The target is the Mth938-like domain-containing protein from an unclassified *Kangiella*, possibly one domain of a longer chain.

Target sequence: MNSYDNSKIIINGVSYSEPIAINGEKIITNSAIPAIKDMSIKDLKSLGFSDYEVVLLGTGNTLEFPDWELVEEAQCLGTPLEIMNTGAACRTFAILAGEGRKVLAILQP

The binder is an 81-residue minibinder, and it is the first incumbent, the design each variant must beat.

Starting binder sequence: MRIAHIDFIFEAKSEPPIYGEYIEVDGRKIYLHNVEELSKGKWVLQIYTSLDAEKVVEKTKKILKERGINVKEVEIEYFEQ

Predicted complex (target, then binder):
Amino acid sequence: MNSYDNSKIIINGVSYSEPIAINGEKIITNSAIPAIKDMSIKDLKSLGFSDYEVVLLGTGNTLEFPDWELVEEAQCLGTPLEIMNTGAACRTFAILAGEGRKVLAILQP
Amino acid sequence: MRIAHIDFIFEAKSEPPIYGEYIEVDGRKIYLHNVEELSKGKWVLQIYTSLDAEKVVEKTKKILKERGINVKEVEIEYFEQ
């Protein structure tokens, strides 16, 4: 069960206080995930983002937008980047992944 | 760049089943995910987009209506980034 509480991301009972990425049920911890405002298309590509139907970007307790050019670039490459708070990202990810859809979630604590 | 922040206000007894739904505007997908209950039975769906806001409103109201959701109010606010 994936959740977000007290600025911590909880995956199967394990707490993360640093940014992480997840797909299906795999945690991707070996990639550097920059702050929202510093995120670039190269960061998304390093996570293989174009292999997914959609990328969910959880920005912490509140909404924080990356440069909108990033959103535009992701769309042009065929995979939309959706911005939401991390709690919403965890919930949306669980629903989409539970339906067998190919989703990447990039989560800031 | 000019971004539209669009609020769709509606009434529902429980969380609407829209997660994973999307609209398409000019060949681009916008997923519906940003839904909050403002007070008991009063909800908002929020969309942020650089696409034509009027087209987004039209398509969003249509998909919501197909799900039994009648939008009571739409608010559009623009900001630069």

Structures and outcomes alike come from a prediction model's reading of the interface, and no experiment confirms them.

The site on the target combines a helix around Trp68 and Glu72, a second helix carrying Arg91, Thr92 and Ile95, strand residues such as Val54 and Glu82, and loops that include Glu53, Phe65 to Asp67, Pro80 and Arg101. It mixes greasy surface with acidic side chains. On the starting binder, Ile3 and Ser50 meet Trp68, Tyr48 sits against Leu63 and Phe65, and Gln81 reaches the loop before Trp68. Tyr31 and His33 cover the Glu82 region, while Tyr19 touches Ile95.

## Gln81Arg

Swapping Gln81 for arginine, on the binder's last strand, brings a predicted loss, so the incumbent stays. The glutamine side chain hydrogen-bonds to the backbone of target Pro66 and Trp68 and lies against Asp67 and Trp68. Arginine instead bonds to the backbone of Phe65 and forms a salt bridge with Asp67. The likely reason is that this new charge pairing doesn't repay the lost contact with Trp68.

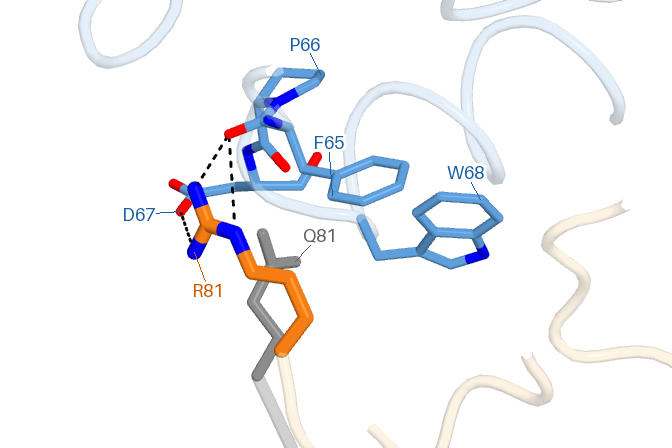
Gln81Arg in close-up, with the old side chain gray, the new one orange and target residues Phe65, Pro66, Asp67 and Trp68 blue. The close-ups each come from a single predicted structure, whose polar contacts are dashed; some don't hold up in repeat predictions, and the text doesn't count them.

## Tyr48Phe

This swap removes one hydroxyl from a strand residue, and the variant scores below the incumbent, which stands. Phe48 keeps Tyr48's contacts with target Leu63 and Phe65 and even adds Trp68. Nearby, binder His33 gives up its hydrogen bond to Glu82 and its contact with Met84, but gains Thr92. The contacts at position 48 don't explain the loss.

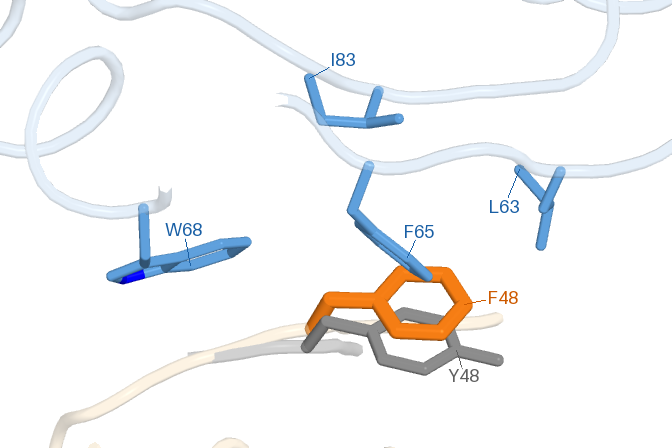
Tyr48Phe beside target residues Leu63, Phe65, Trp68 and Ile83.

## Ile3Tyr

With tyrosine at position 3, on the first strand, the modelled interaction gets weaker, and the swap is dropped. Both side chains rest on target Trp68, but with Tyr3 in place, binder Ser50 loses its hydrogen bond and its packing to that same tryptophan. Perhaps the larger ring crowds a spot that isoleucine shares comfortably with its neighbor.

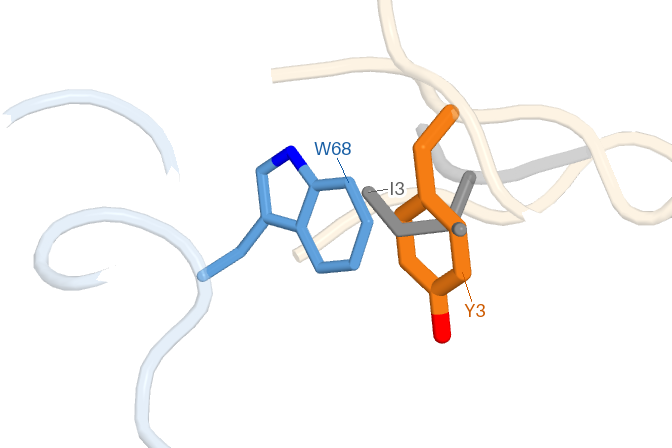
Ile3Tyr against target Trp68.

## Tyr31Phe

Here the outcome is level: phenylalanine at position 31, mid-strand, scores about the same as tyrosine, and the incumbent is kept. The hydrogen bond to target Glu53 goes, while the contacts with Glu53, Val54, Pro80 and Glu82 remain, as does the binder's backbone hydrogen bond to Glu82. The hydroxyl therefore seems to add little to the prediction.

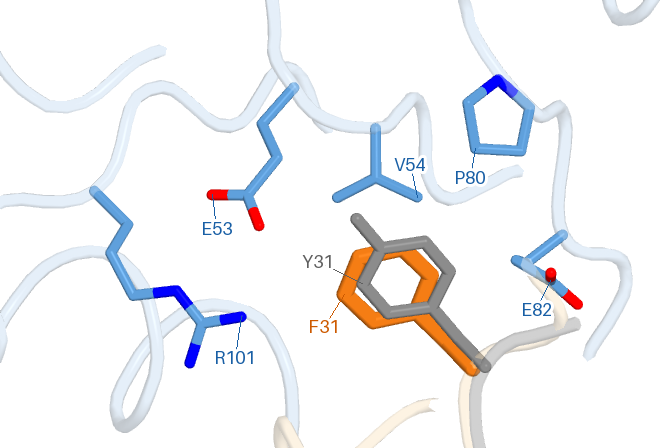
Tyr31Phe with target residues Glu53, Val54, Pro80, Glu82 and Arg101.

## His33Leu with Gln81Phe

Together these two swaps cause a large predicted loss, and neither is carried forward. The model no longer places the binder with any confidence, so there are no new contacts to read. At stake are His33's hydrogen bond to target Glu82 and Gln81's bonds to the backbone of Pro66 and Trp68. Neither leucine nor phenylalanine has a side chain that can hydrogen-bond, which may contribute, but the pair can't be untangled.

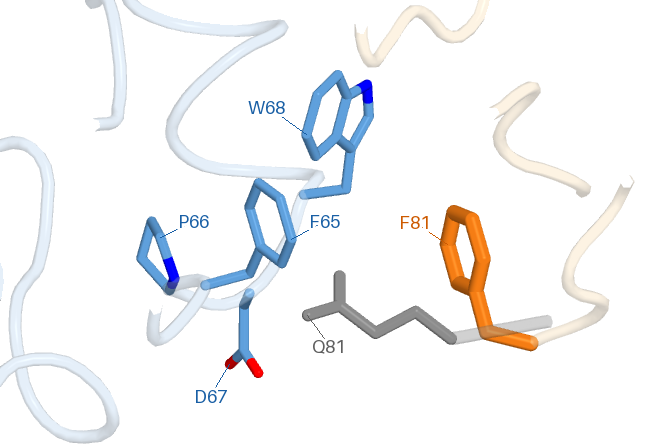
Gln81Phe laid onto the earlier design's pose, near target residues Phe65, Pro66, Asp67 and Trp68.

## Val35Asp with Gln81Leu

This pair also scores far below the incumbent, which remains in place. Again the predicted pose is unreliable. Val35 has no lasting contact with the target to begin with, whereas Gln81 has its hydrogen bonds to the Pro66 and Trp68 backbone, which a leucine side chain can't make. That is a plausible part of the loss, though the new charge at position 35 may matter too.

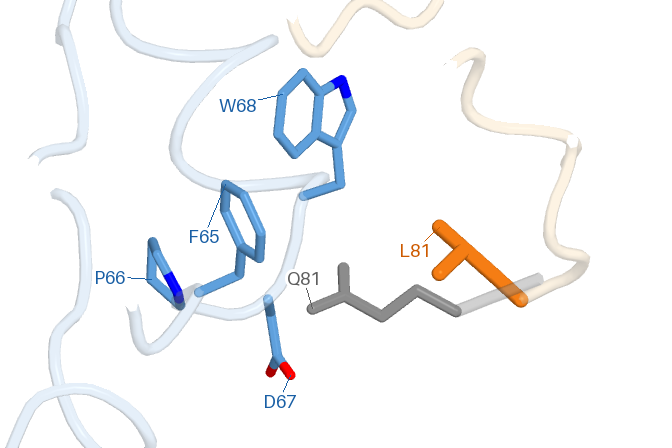
Gln81Leu laid onto the earlier design's pose, near target residues Phe65, Pro66, Asp67 and Trp68.

## Gly20Tyr with Ile30Thr

A predicted loss follows from this double swap, and the incumbent holds. Gly20 offers its backbone for a hydrogen bond to target Arg101; Tyr20 lays its ring against Glu99 and Arg101 instead, and the backbone bond disappears. Residue 30 makes only marginal contact with Glu82 before and after. The new packing may not make up for the missing bond, but neither swap is tested alone.

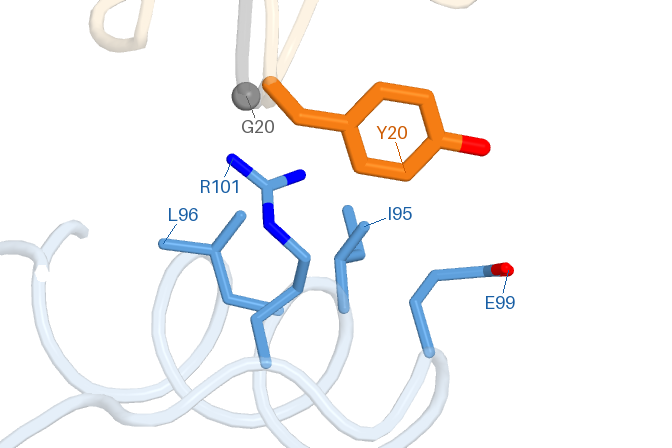
Gly20Tyr near target residues Ile95, Leu96, Glu99 and Arg101.

## Ile3Leu

Leucine at position 3 produces a large predicted loss, so isoleucine stays. The incumbent's Ile3 sits on target Trp68; with Leu3 the model finds no dependable placement at all. Leucine is as greasy as isoleucine and about the same size, so only its branching differs. Taken with the tyrosine variant, this suggests a position sensitive to side-chain shape, though the contacts don't show why the drop is so steep.

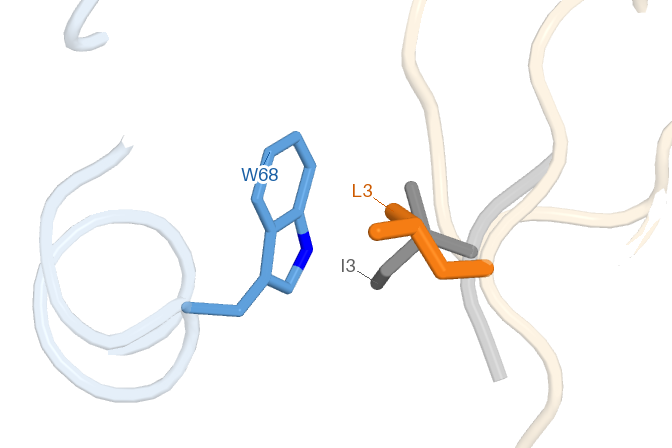
Ile3Leu laid onto the earlier design's pose, against target Trp68.

## Tyr31Asn

The asparagine variant scores far below the incumbent and is set aside. Tyr31 spreads over target Glu53, Val54, Pro80 and Glu82; Asn31 keeps only Glu82, through a hydrogen bond and light packing. The backbone bonds from binder Gly20 to Arg101 and from Lys29 to Gln75 vanish as well. A short polar side chain probably can't replace the greasy cover that tyrosine and phenylalanine provide.

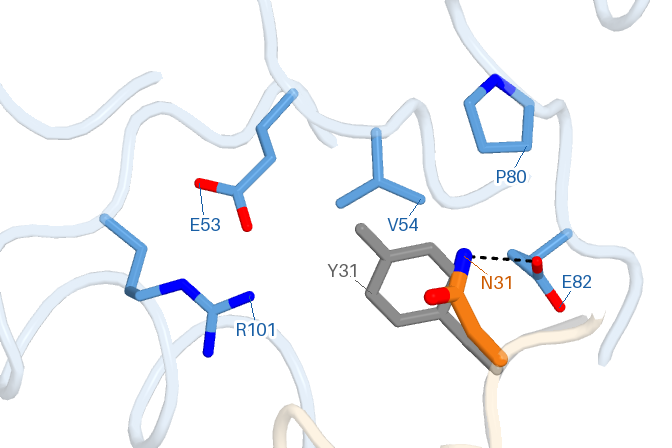
Tyr31Asn with target residues Glu53, Val54, Pro80, Glu82 and Arg101.

## Tyr19Gln

Glutamine at position 19, in a loop, gives a predicted gain and becomes part of the incumbent. Tyr19 touches only target Ile95, while Gln19 also reaches Thr92 and hydrogen-bonds to it. Matching a polar side chain to threonine is the likely benefit.

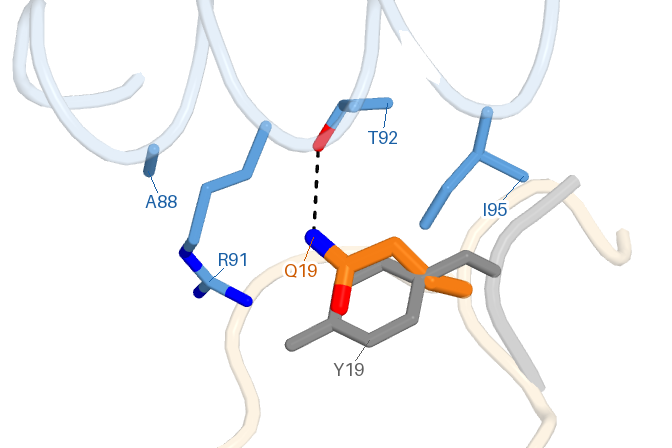
Tyr19Gln with target residues Ala88, Arg91, Thr92 and Ile95.

## Gln19Arg

The same position changes again, and the modelled interaction gets stronger, so Arg19 replaces Gln19 in the incumbent. It keeps the hydrogen bond to target Thr92 and the contact with Ile95, and extends along Arg91. Two positive charges now lie close together, which should count against it; the longer side chain's wider cover may outweigh that.

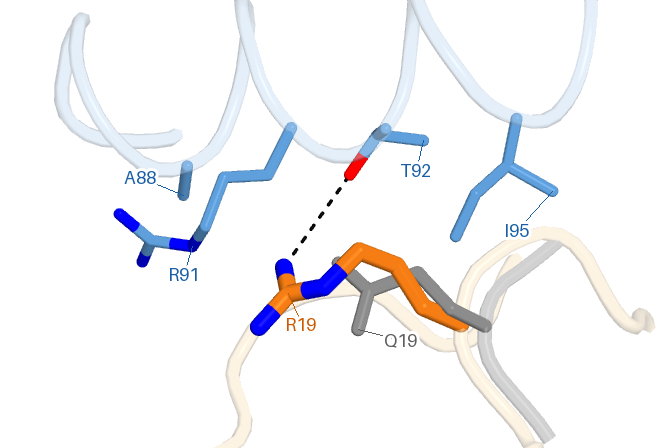
Gln19Arg with target residues Ala88, Arg91, Thr92 and Ile95.

## Tyr31Lys

Lysine at position 31 brings a large predicted loss, and Tyr31 remains. No trustworthy pose survives, even though target Glu53 and Glu82 might seem to invite a positive charge. As with asparagine, a polar end is probably a poor substitute for greasy cover here.

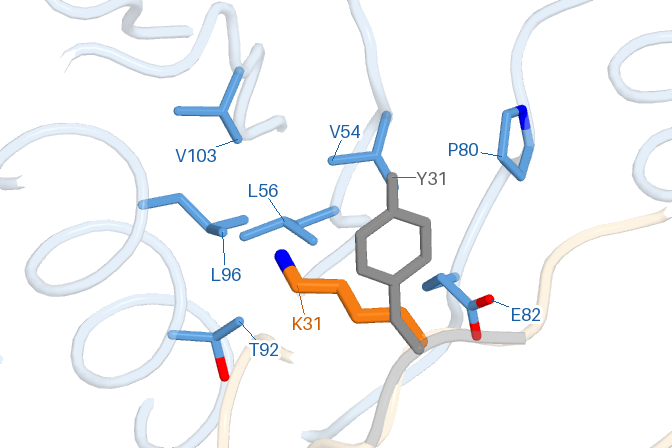
Tyr31Lys laid onto the earlier design's pose, near target residues Val54, Leu56, Pro80, Glu82, Thr92, Leu96 and Val103.

## Arg19Tyr with Tyr31Leu

This pair scores above the incumbent, and both swaps are carried forward. Tyr19, the starting residue, returns but now holds Arg91, Thr92 and Ile95 on the target, with a hydrogen bond to Thr92 and no clash of like charges. Leu31 touches only Glu82 and keeps the backbone bond there. Binder Tyr22 takes up the hydrogen bond to Glu53, while Arg28 loses its salt bridge with Glu72 and His33 lets go of Glu82. This comparison can't divide the gain between the two.

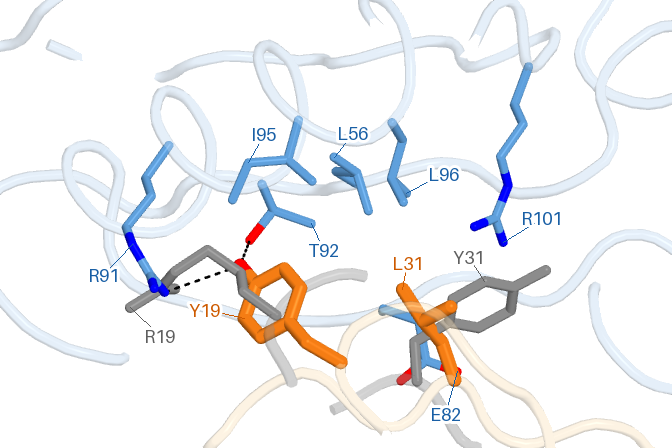
Tyr31Leu and Arg19Tyr with target residues Leu56, Glu82, Arg91, Thr92, Ile95, Leu96 and Arg101.

## Leu51Gln with Phe79Tyr

A predicted loss comes with this pair, leaving the incumbent as it was. Residue 51 only grazes the target in either form, and residue 79 stays against Phe65. Binder Arg28 regains its salt bridge with Glu72 but leaves Cys76, and Lys29 leaves Pro80. The contacts give no clear reason, and the two swaps aren't separated.

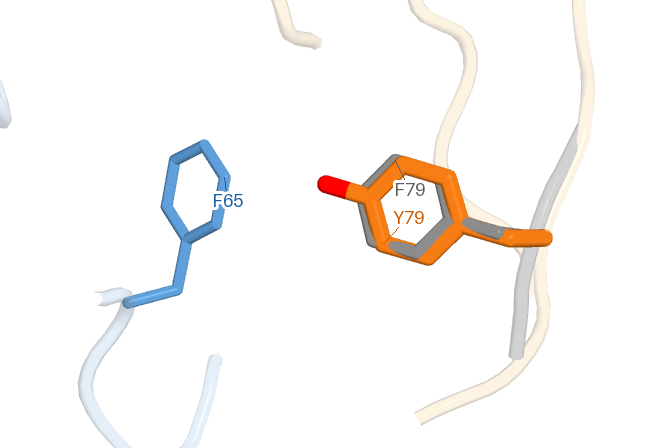
Phe79Tyr against target Phe65.

## Arg28His

Histidine at strand position 28 scores level with arginine, and the incumbent keeps Arg28. Both side chains lie on target Gln75 and Cys76. Binder Lys29 drops its backbone bond to Gln75, while Leu51 picks up contact with that residue. Since Arg28 no longer pairs with Glu72 in this incumbent, its full charge may matter little.

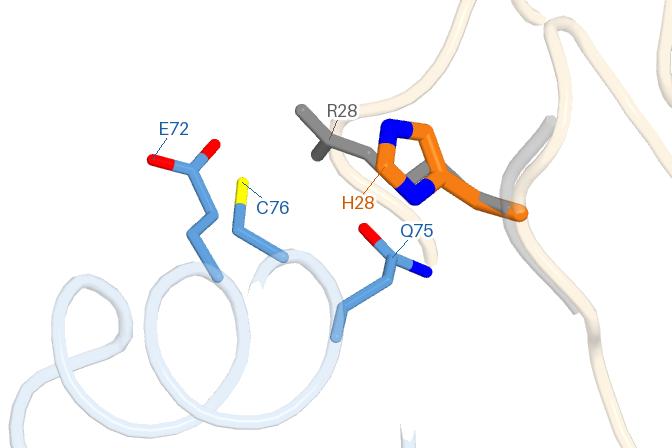
Arg28His with target residues Glu72, Gln75 and Cys76.

## Tyr19Asp with Gln81Leu

Both swaps together score far below the incumbent and are rejected. Asp19 has no lasting hold on the target, where Tyr19 covers Arg91, Thr92 and Ile95. Leu81 ends up on Thr92, away from Pro66, Asp67 and Trp68, which suggests that the binder has shifted. Aspartate is short and leucine can't replace glutamine's hydrogen bonds, but the shares of blame are unknown.

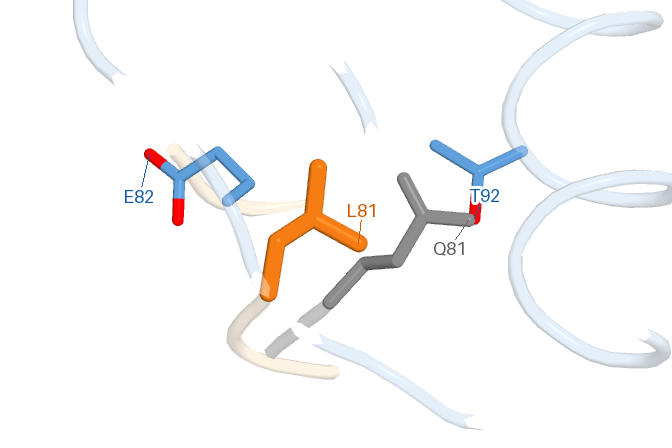
Gln81Leu, with the old binder laid onto the new pose, near target residues Glu82 and Thr92.

## The final design

The best design is the incumbent with Tyr19 and Leu31. Because position 19 has returned to its original residue, it differs from the start only by Tyr31Leu, yet its predicted gain over the start is large.

Final binder sequence: MRIAHIDFIFEAKSEPPIYGEYIEVDGRKILLHNVEELSKGKWVLQIYTSLDAEKVVEKTKKILKERGINVKEVEIEYFEQ

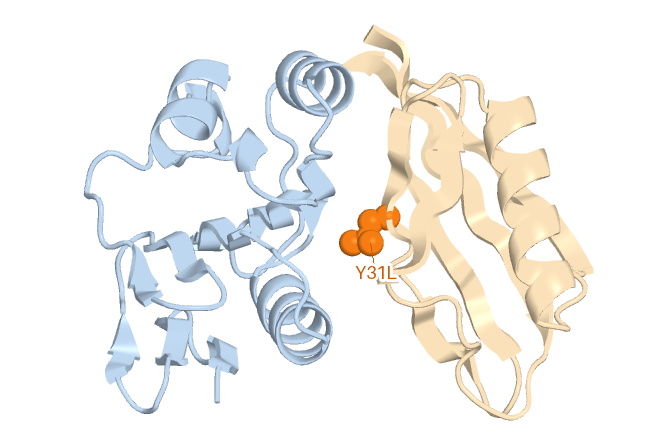
The whole final complex, with the target pale blue, the binder pale orange and the side chains that differ from the start as orange spheres.

## What this target wants from a binder

The predictions favor a greasy side chain at position 31 that leaves the backbone bond to target Glu82 intact. Leucine is best, tyrosine and phenylalanine score level with each other, and asparagine and lysine fail badly. Position 3 wants isoleucine against Trp68; neither a larger ring nor leucine will do.

Position 81 favors glutamine, whose side chain bonds to the backbone of Pro66 and Trp68. Arginine loses on its own, while phenylalanine and leucine appear only in losing pairs. Position 19 rewards reach toward Arg91, Thr92 and Ile95: glutamine and then arginine improve on tyrosine while Tyr31 is present, and tyrosine serves well beside Leu31. Arginine beside Leu31 is untested, and aspartate looks poor, though only in a pair.

Tyr48 is worth keeping, for reasons the contacts don't reveal, and position 28 accepts arginine or histidine. Keeping Gly20 is the cautious choice, since its only replacement came with a second swap. Above all, the predictions warn against trading greasy cover at position 31 for polar groups, and against assuming that a new salt bridge or extra contact will pay for what it displaces.